User: How can a nanobody grip a site that mixes greasy side chains, charged groups and exposed backbone? The target is a HIT domain-containing protein from Actinomycetes.

Target sequence: MTGGECYACAREGEFERLPAYERIAADEHWRVVHAVDCALPGWLVLLPRRHLESMAELSDAEAASLGVWQVRLARALAVVTGCRKAYVAQFGEAEGFAHVHFHVVPRGEEWPVEWRGPRVFGLLGAGERAVPVERMEELAGRLAAVLGE

Starting nanobody: EVQLLESGGGEVQPGGSLRLSCAASGFSLSDATSSWYRQAPGKQREWVSTINLFGFTEYAESVKGRFTISRDNAKNTLYLQMSSLRAEDTAVYYCATRVLPSLYFPASPGRSYWGQGTLVTVKP

The predicted pose of the binder on its target:
């Protein structure tokens, strides 16, 4: 799949014009985005800037920083949201959306069982109940400040 | 071609009950988050209830304990059972479904589908 048919690559091609919540942090290999259409503030997505559809396709250089990024994001979420845990998960199969991406999800301490573990994915597709853009922008600014240190 | 078709609205006395249905075609409700919304005359549309992919339900405080959302995957139909109806429940009720392009890629906004609405009138 090429960039024209991959949602993530199309957004990457517009990087300089992306809103702050789509470019919370980035380096040569990775970009950090706040999830859209999501009811949970602070749900982050870490994705390689290069198009690849399997973790097995990561270069050694990309792989070397992946764990560091995941931990940096978990720490930033702890500071910004107060979470004591973050979930990390990777799935990707749908046509046009197979671009590798990692969810980094702040786990609230007093969540009901309906929100825990893989059930947390029920918070996606929130529509009008999604975290509003201004809240995502606020969180993006706070996260970017923490990550830039 | 995705379609949502509500039915079951009508006039009812205070304290009465109605069951709204929303027949879905063109996609499976088991792959979507589904909701009921309502809009009273002159008011903004308000959220009523949601059932998520895993079958867990949520309700607005104004309807909690009186309304029940459910889904029949075999019939591909969403329901809203309303009981103890009050005048303030009078509204056009809409079913809505939110289908993500990928279940696990939330950097892309999903697509919402809405029915045309069914009117519920609770008589004075």
């Amino acid at each position: 799949m090429t960039g024209g048919e991959c949602y993530a690559c199309a957004r990457e091609g517009e990087f300089e014009r992306l809103p702050a919540y789509e470019r919370i942090a980035a380096d040569e290999h990775w970009r950090v985005v706040h999830a859209v259409d999501c009811a949970l503030p602070g749900w982050l997505v870490l994705l390689p800037r290069r198009h690849l559809e399997s973790m097995a396709e990561l270069s050694d250089a990309e792989a070397a920083s992946l764990g560091v990024w995941q931990v940096r994001l978990a720490r930033a979420l702890a500071v910004v949201t107060g979470c004591r845990k973050a979930y990390v998960a990777q799935f990707g199969e749908a046509e046009g959306f197979a671009h590798v991406h990692f969810h980094v999800v702040p786990r609230g301490e007093e969540w009901p069982v309906e929100w825990r573990g893989p059930r947390v994915f029920g918070l996606l597709g929130a529509g009008e109940r999604a975290v509003p853009v201004e809240r995502m922008e606020e969180l993006a600014g706070r996260l970017a400040a923490v990550l830039g240190e | 071609e995705v379609q949502l078709l509500e039915s079951g609205g009508g006039e009812v006395q205070p304290g009465g009950s109605l069951r709204l249905s929303c027949a879905a075609s063109g996609f499976s409700l088991s792959d979507a988050t589904s909701s009921w919304y309502r809009q009273a005359p002159g008011k903004q549309r308000e959220w009523v209830s949601t059932i998520n992919l895993f079958g867990f339900t949520e309700y607005a405080e104004s309807v909690k304990g009186r309304f029940t959302i459910s889904r029949d995957n075999a019939k591909n139909t969403l329901y809203l059972q309303m009981s103890s109806l009050r005048a303030e429940d009078t509204a056009v009720y809409y079913c809505a479904t939110r289908v993500l392009p990928s279940l696990y890629f939330p950097a892309s906004p999903g697509r919402s589908y809405w029915g045309q609405g069914t009117l519920v009138t609770v008589k004075p």

Advisor: It has to cover nonpolar surface while giving partners to polar groups that lose their water. Every structure and effect on binding here is computed, not measured in an experiment. Numbering is sequential along each chain and follows no antibody scheme.

User: The binder's Asn52 touches target Gly122, its Leu100 meets target Asp37, Leu124 and Gly125, and its Ser102 meets target Phe97. Should I prioritize a candidate with N52H, L100Q and S102K?

Advisor: No, predicted binding falls, so the starting design stays. The candidate cannot be placed reliably on the target. Making Leu100 polar may cost nonpolar contact, but the replacements are not separated.

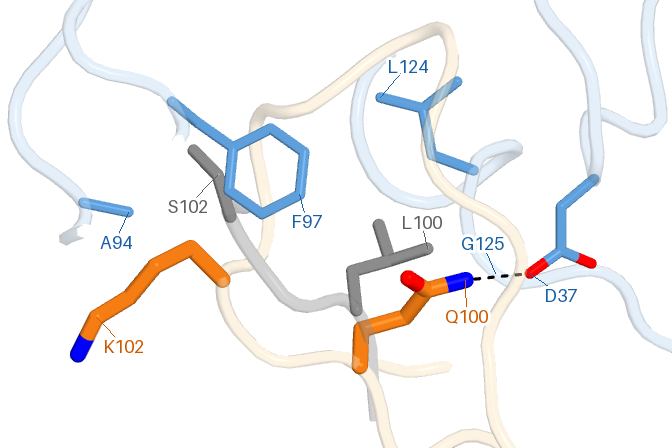
L100Q and S102K are shown near target Asp37, Phe97 and Leu124, with old side chains gray, new ones orange and target residues blue. Only one of the repeated predictions is pictured each time, with dashes for its possible hydrogen bonds; the description keeps to bonds found in a majority of the models.

User: Binder Phe56 rests against target Glu114 and Arg119, while binder Ala107 hydrogen-bonds through its backbone to target Tyr7. Would F56G with A107W be expected to raise or lower binding?

Advisor: The pair is predicted to raise it, making this the best design so far. Trp107 keeps the hydrogen bond and lies against target Tyr7, Ala8, Val33 and Leu47, while Gly56 only grazes target Glu114. Covering that hydrophobic patch plausibly outweighs losing the phenyl ring.

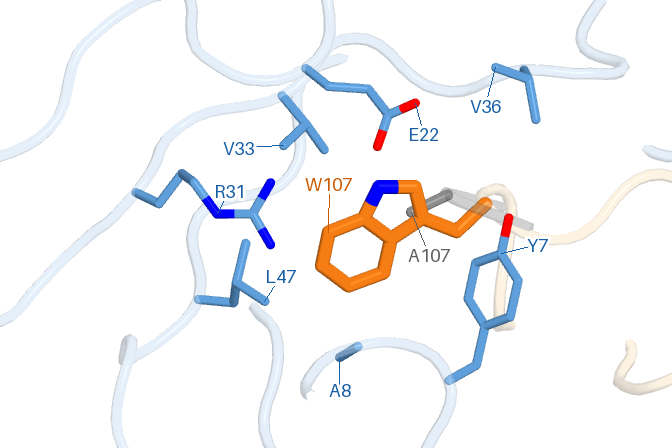
A107W is shown with target Tyr7, Ala8, Val33 and Leu47.

User: What's the likely effect of E58W with W107A? Binder Glu58 forms a salt bridge with target Arg129, and Trp107 covers that patch.

Advisor: A large predicted loss in binding, so neither is kept. No dependable complex emerges. Giving up the charge pair, the hydrophobic cover or both could be responsible.

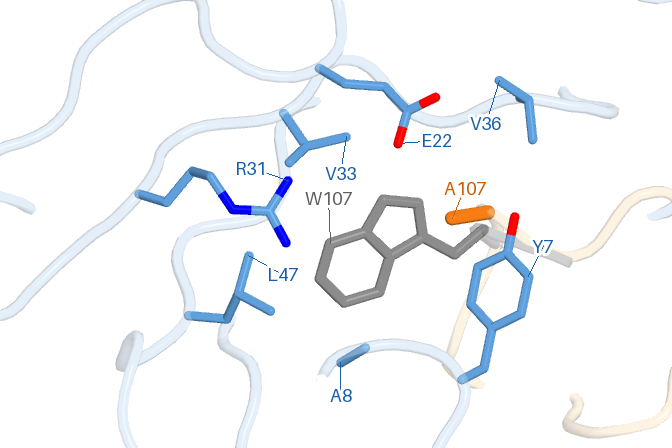
W107A is shown beside target Tyr7, Val33 and Leu47.

User: In the binder's CDR3 loop, Phe105 contacts target Tyr7, Phe97 and His101. Neighboring Pro106 sits against target Ala35, Val45, His103 and Leu124, with a backbone-to-backbone hydrogen bond to Val36. Should I prioritize F105L with P106I?

Advisor: No, predicted binding falls sharply, and the geometry of the complex is uncertain. Both new side chains are hydrophobic, which suggests that this stretch needs something more specific, perhaps a flat ring or proline's constrained backbone.

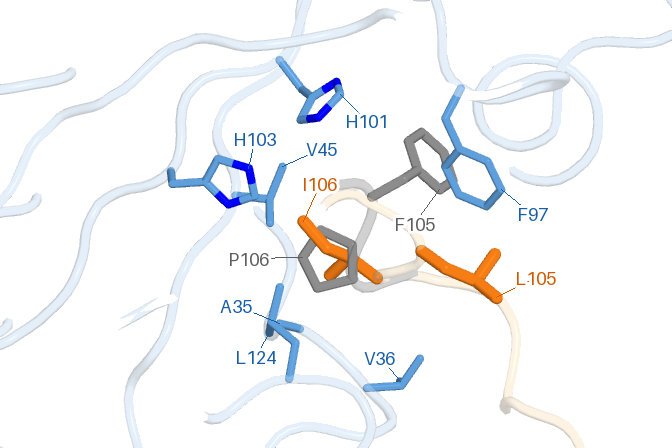
P106I and F105L are shown among target Val36, Val45, Phe97 and His101.

User: Binder Ser108 touches target Tyr7 and Phe97. Relative to the best design so far, would S108V be expected to raise or lower binding?

Advisor: Raise it, according to the prediction, and the replacement is carried forward. Val108 leans on target Tyr7, whose ring may suit a nonpolar neighbor. Elsewhere, binder Leu103 gains contact with target Phe121 and binder Tyr104 with target Glu93, while Trp107 loses its backbone bond to target Tyr7. A resettling of the loop may therefore contribute.

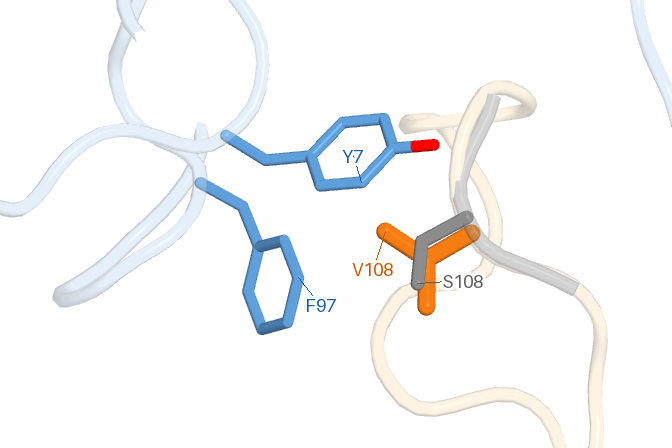
S108V is shown with target Tyr7 and Phe97.

User: What's the likely effect of N52A, Y104F and W107L? Asn52 touches target Gly122. Tyr104 meets target Phe91, Glu93 and Phe121, and its backbone bonds to His101 and His103. Trp107 now contacts target Tyr7, Val33, Val45, Leu47 and His101.

Advisor: A predicted gain in binding, and all three enter the best design so far. Ala52 touches target Trp115 as well as Gly122, Phe104 keeps the tyrosine's contacts, and Leu107 retains target Tyr7, Val33 and Val45. Binder Phe54 and Leu103 draw away from target Gly122 and Phe121, respectively. Leucine seems sufficient for the patch, but no single replacement can take the credit.

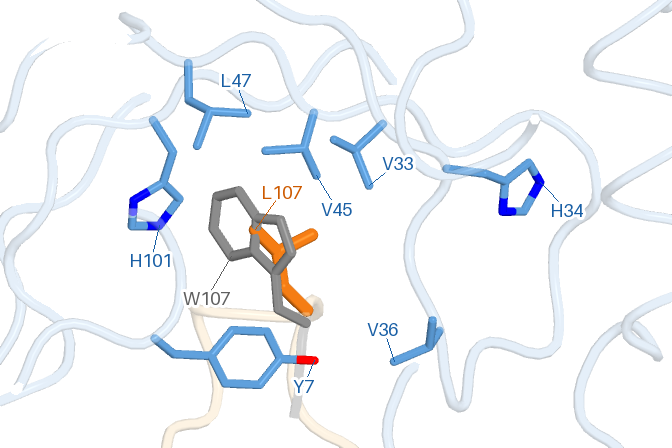
W107L is shown against target Tyr7, Val33, Val45 and Leu47.

User: Should I prioritize S102Y, F104N and V108Y? Ser102 touches target Phe97, Phe104 lies against target Phe91, Glu93 and Phe121, and Val108 now meets target Tyr7 and Phe97.

Advisor: No, computed binding drops steeply, with no trustworthy placement. Asparagine may be a poor partner for the target's aromatic rings, and the tyrosines may crowd the loop.

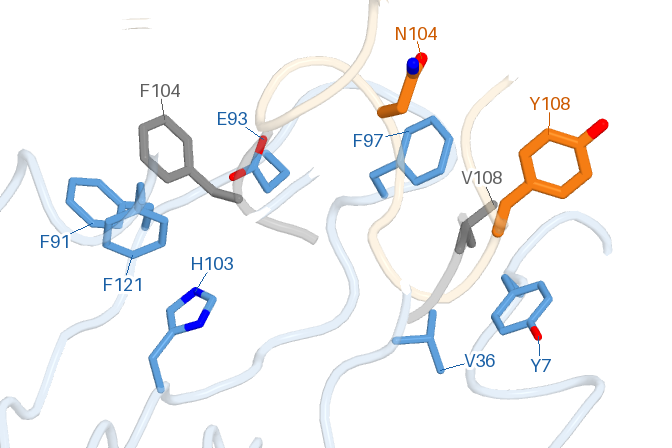
F104N and V108Y are laid onto the earlier design's pose near target Tyr7, Phe91, Phe97 and Phe121.

User: Would F54W, F104V and P106W be expected to raise or lower binding? Phe54, in CDR2, contacts target Arg119 and Phe121, Phe104 meets target Phe91 and Phe121, and Pro106 nestles by target Ala35 and Val45.

Advisor: They are predicted to lower it greatly. The new contacts cannot be read with confidence, though tryptophan may be too bulky for proline's place and valine too short to stand in for a ring.

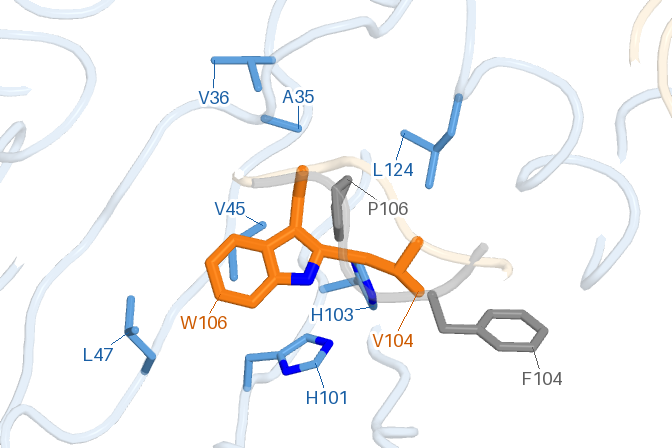
P106W and F104V are shown with target Ala35, Val45, His101 and His103.

User: What's the likely effect of E58Y, F105K and P106W? Glu58 pairs with target Arg129 and touches Trp115, Phe105 meets target Tyr7, Phe97 and His101, and Pro106 bonds to target Val36.

Advisor: A large predicted loss, without a reliable structure. Removing a salt bridge, putting a charge among aromatic rings and enlarging the proline could each hurt.

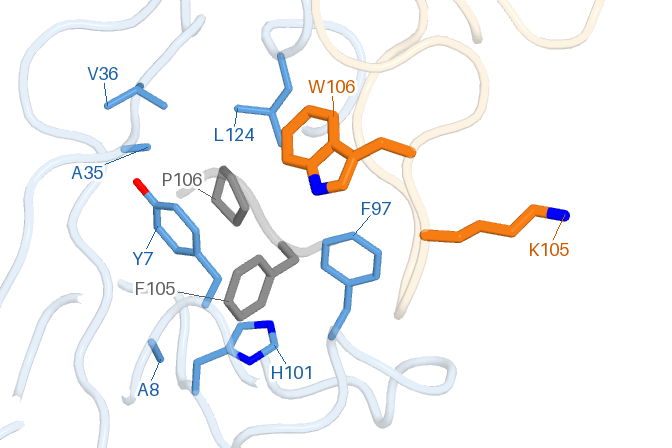
P106W and F105K are overlaid on the earlier design's pose beside target Tyr7, Val36, Phe97 and His101.

User: Should I prioritize F104Y alone? The present ring contacts target Phe91, Glu93 and Phe121.

Advisor: There is no particular reason to, since predicted binding is about the same, and Phe104 stays. Tyrosine loses the contact with target Glu93 but keeps both aromatic partners and the backbone bonds to target His101 and His103. The hydroxyl appears to matter little, hinting that the earlier gain alongside Y104F comes from N52A, W107L or both.

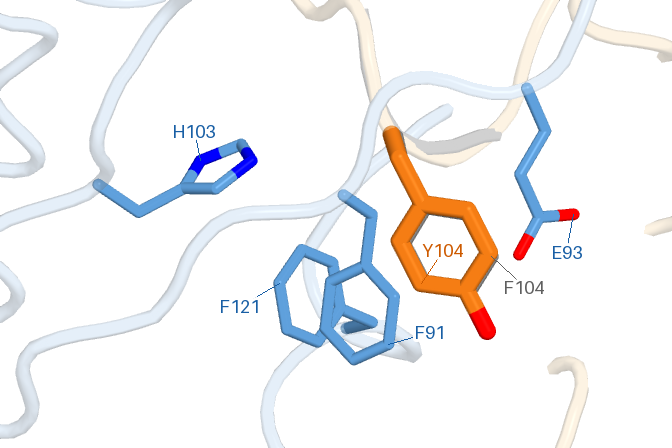
F104Y is shown among target Phe91, Glu93, His103 and Phe121.

User: Binder Ser102 touches target Phe97, and binder Leu107 covers target Tyr7, Val33 and Val45. Would S102D with L107G be expected to raise or lower binding?

Advisor: Lower it, by a wide predicted margin. Asp102 keeps target Phe97 and hydrogen-bonds to the backbone of target Ala94. Gly107 offers only a backbone bond to target Tyr7, and binder Phe104 loses target Glu93. The new hydrogen bonds probably cannot repay uncovering the hydrophobic patch.

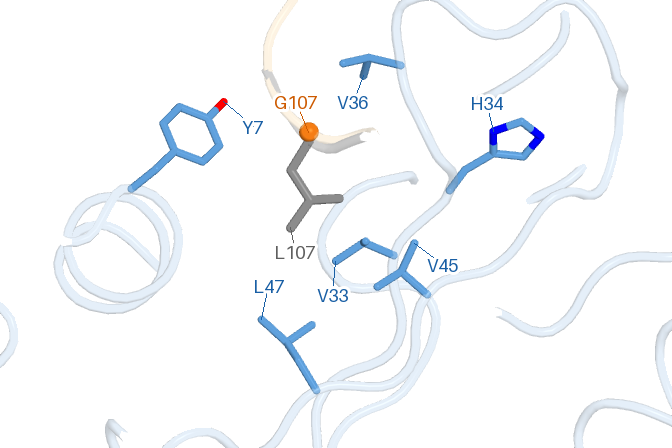
L107G is shown beside target Tyr7, Val33 and Val45.

User: What's the likely effect of R98S, L103G and F104M? Arg98 forms a salt bridge with target Asp37 and touches Gly125 and Gly127, Leu103 skims target Phe121 and Leu124, and Phe104 meets target Phe91, Glu93 and Phe121.

Advisor: Predicted binding falls far below that of the best design so far. Ser98 bonds to the backbone of target Gly125 but gives up the salt bridge. Met104 keeps target Phe91, Phe121 and its backbone bonds, Gly103 scarcely reaches target Ala94, and binder Pro101 loses target Phe97. The missing charge pair and a floppier loop are plausible causes.

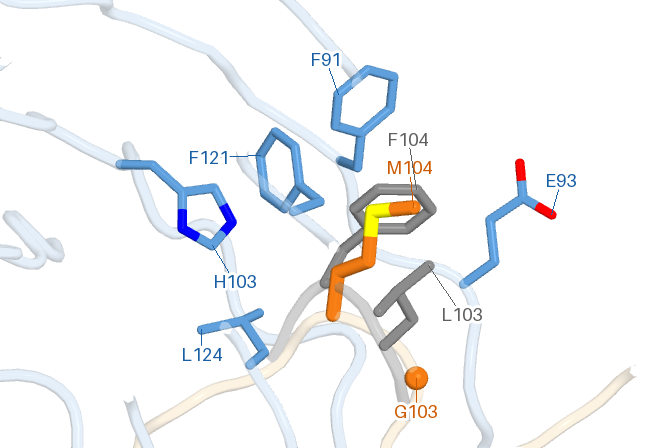
F104M and L103G are shown with target Phe91, Phe121 and Leu124.

User: Should I prioritize a candidate with S102F and G110T? Ser102 sits by target Phe97, and the Gly110 backbone bonds to target Asp37.

Advisor: No, there is a large loss in modelled binding. Phe102 still meets target Phe97 and Thr110 adds a hydrogen bond to target Asp37, so local contacts don't explain it. However, binder Arg45 loses its salt bridge to target Glu128, and binder Arg98 and Leu100 lose packing against target Asp37 and Leu124, respectively. The added bulk may shift the binder.

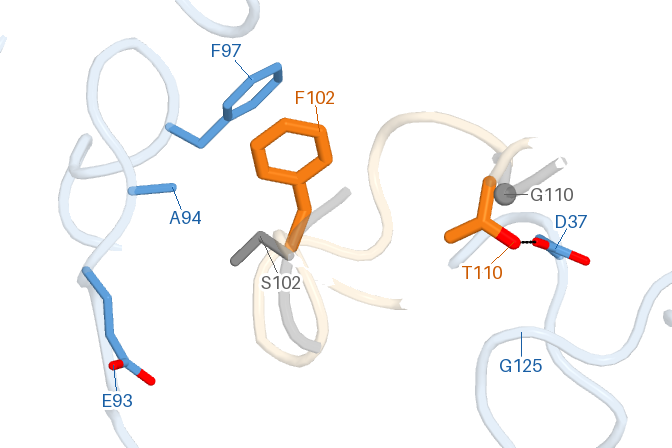
S102F and G110T are shown with target Asp37 and Phe97.

User: Binder Ala52 touches target Trp115 and Gly122. Would A52S be expected to raise or lower binding?

Advisor: Neither, by the prediction, so alanine stays. Serine keeps both contacts, and binder Phe54 regains target Gly122. Either small side chain seems to fit.

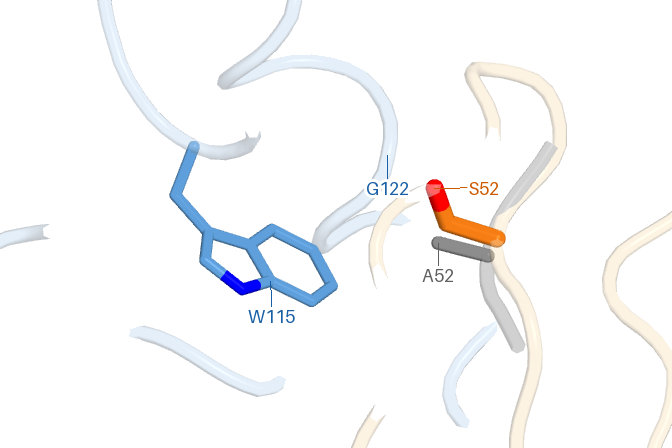
A52S is shown with target Trp115 and Gly122.

User: What's the likely effect of T33Y, T50Q and R98V? Thr33, in CDR1, brushes target Gly122, Leu124 and Gly125, Thr50 just reaches target Arg129, and Arg98 pairs with target Asp37.

Advisor: A predicted loss, so none is kept. Tyr33 presses closer to the same neighbors and bonds to the backbone of target Phe121, Gln50 makes only glancing contacts, and Val98 meets just target Gly125. Binder Leu107 gains target Leu47, but binder Leu100, Pro106 and Pro109 each lose some contact. Losing the salt bridge may outweigh the additions.

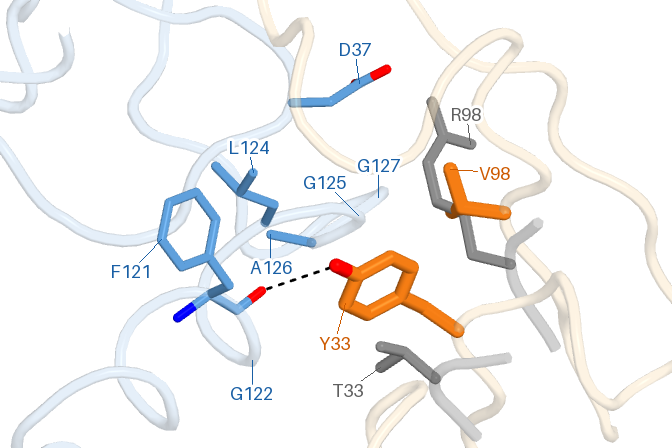
R98V and T33Y are shown near target Asp37, Phe121 and Gly125.

User: Which design is best overall?

Advisor: The one carrying N52A, F56G, Y104F, A107L and S108V. Its predicted binding is far better than the start's, and its modelled interface is moderately confident.

Final sequence: EVQLLESGGGEVQPGGSLRLSCAASGFSLSDATSSWYRQAPGKQREWVSTIALFGGTEYAESVKGRFTISRDNAKNTLYLQMSSLRAEDTAVYYCATRVLPSLFFPLVPGRSYWGQGTLVTVKP

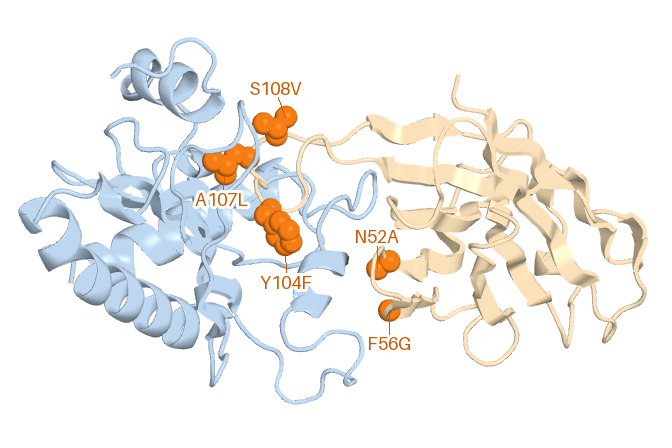
The final complex shows the target in pale blue, the binder in pale orange and side chains that differ from the start as orange spheres.

User: What does this target want from a binder?

Advisor: The predictions favor a largely hydrophobic CDR3, with phenylalanine or tyrosine at 104, leucine or tryptophan at 107 over target Tyr7 and Val33, and valine at 108. They also favor keeping the binder's aromatic Phe105, rigid Pro106 and the loop's backbone hydrogen bonds. Alanine or serine suits binder position 52.

Around that core, they favor salt bridges from binder Arg98, Glu58 and Arg45 to target Asp37, Arg129 and Glu128, respectively. They disfavor breaking those pairs, shrinking 107 to alanine or glycine, losing the ring at 104, or adding bulk at 102, 106 and 110, although these warnings rest on combined replacements.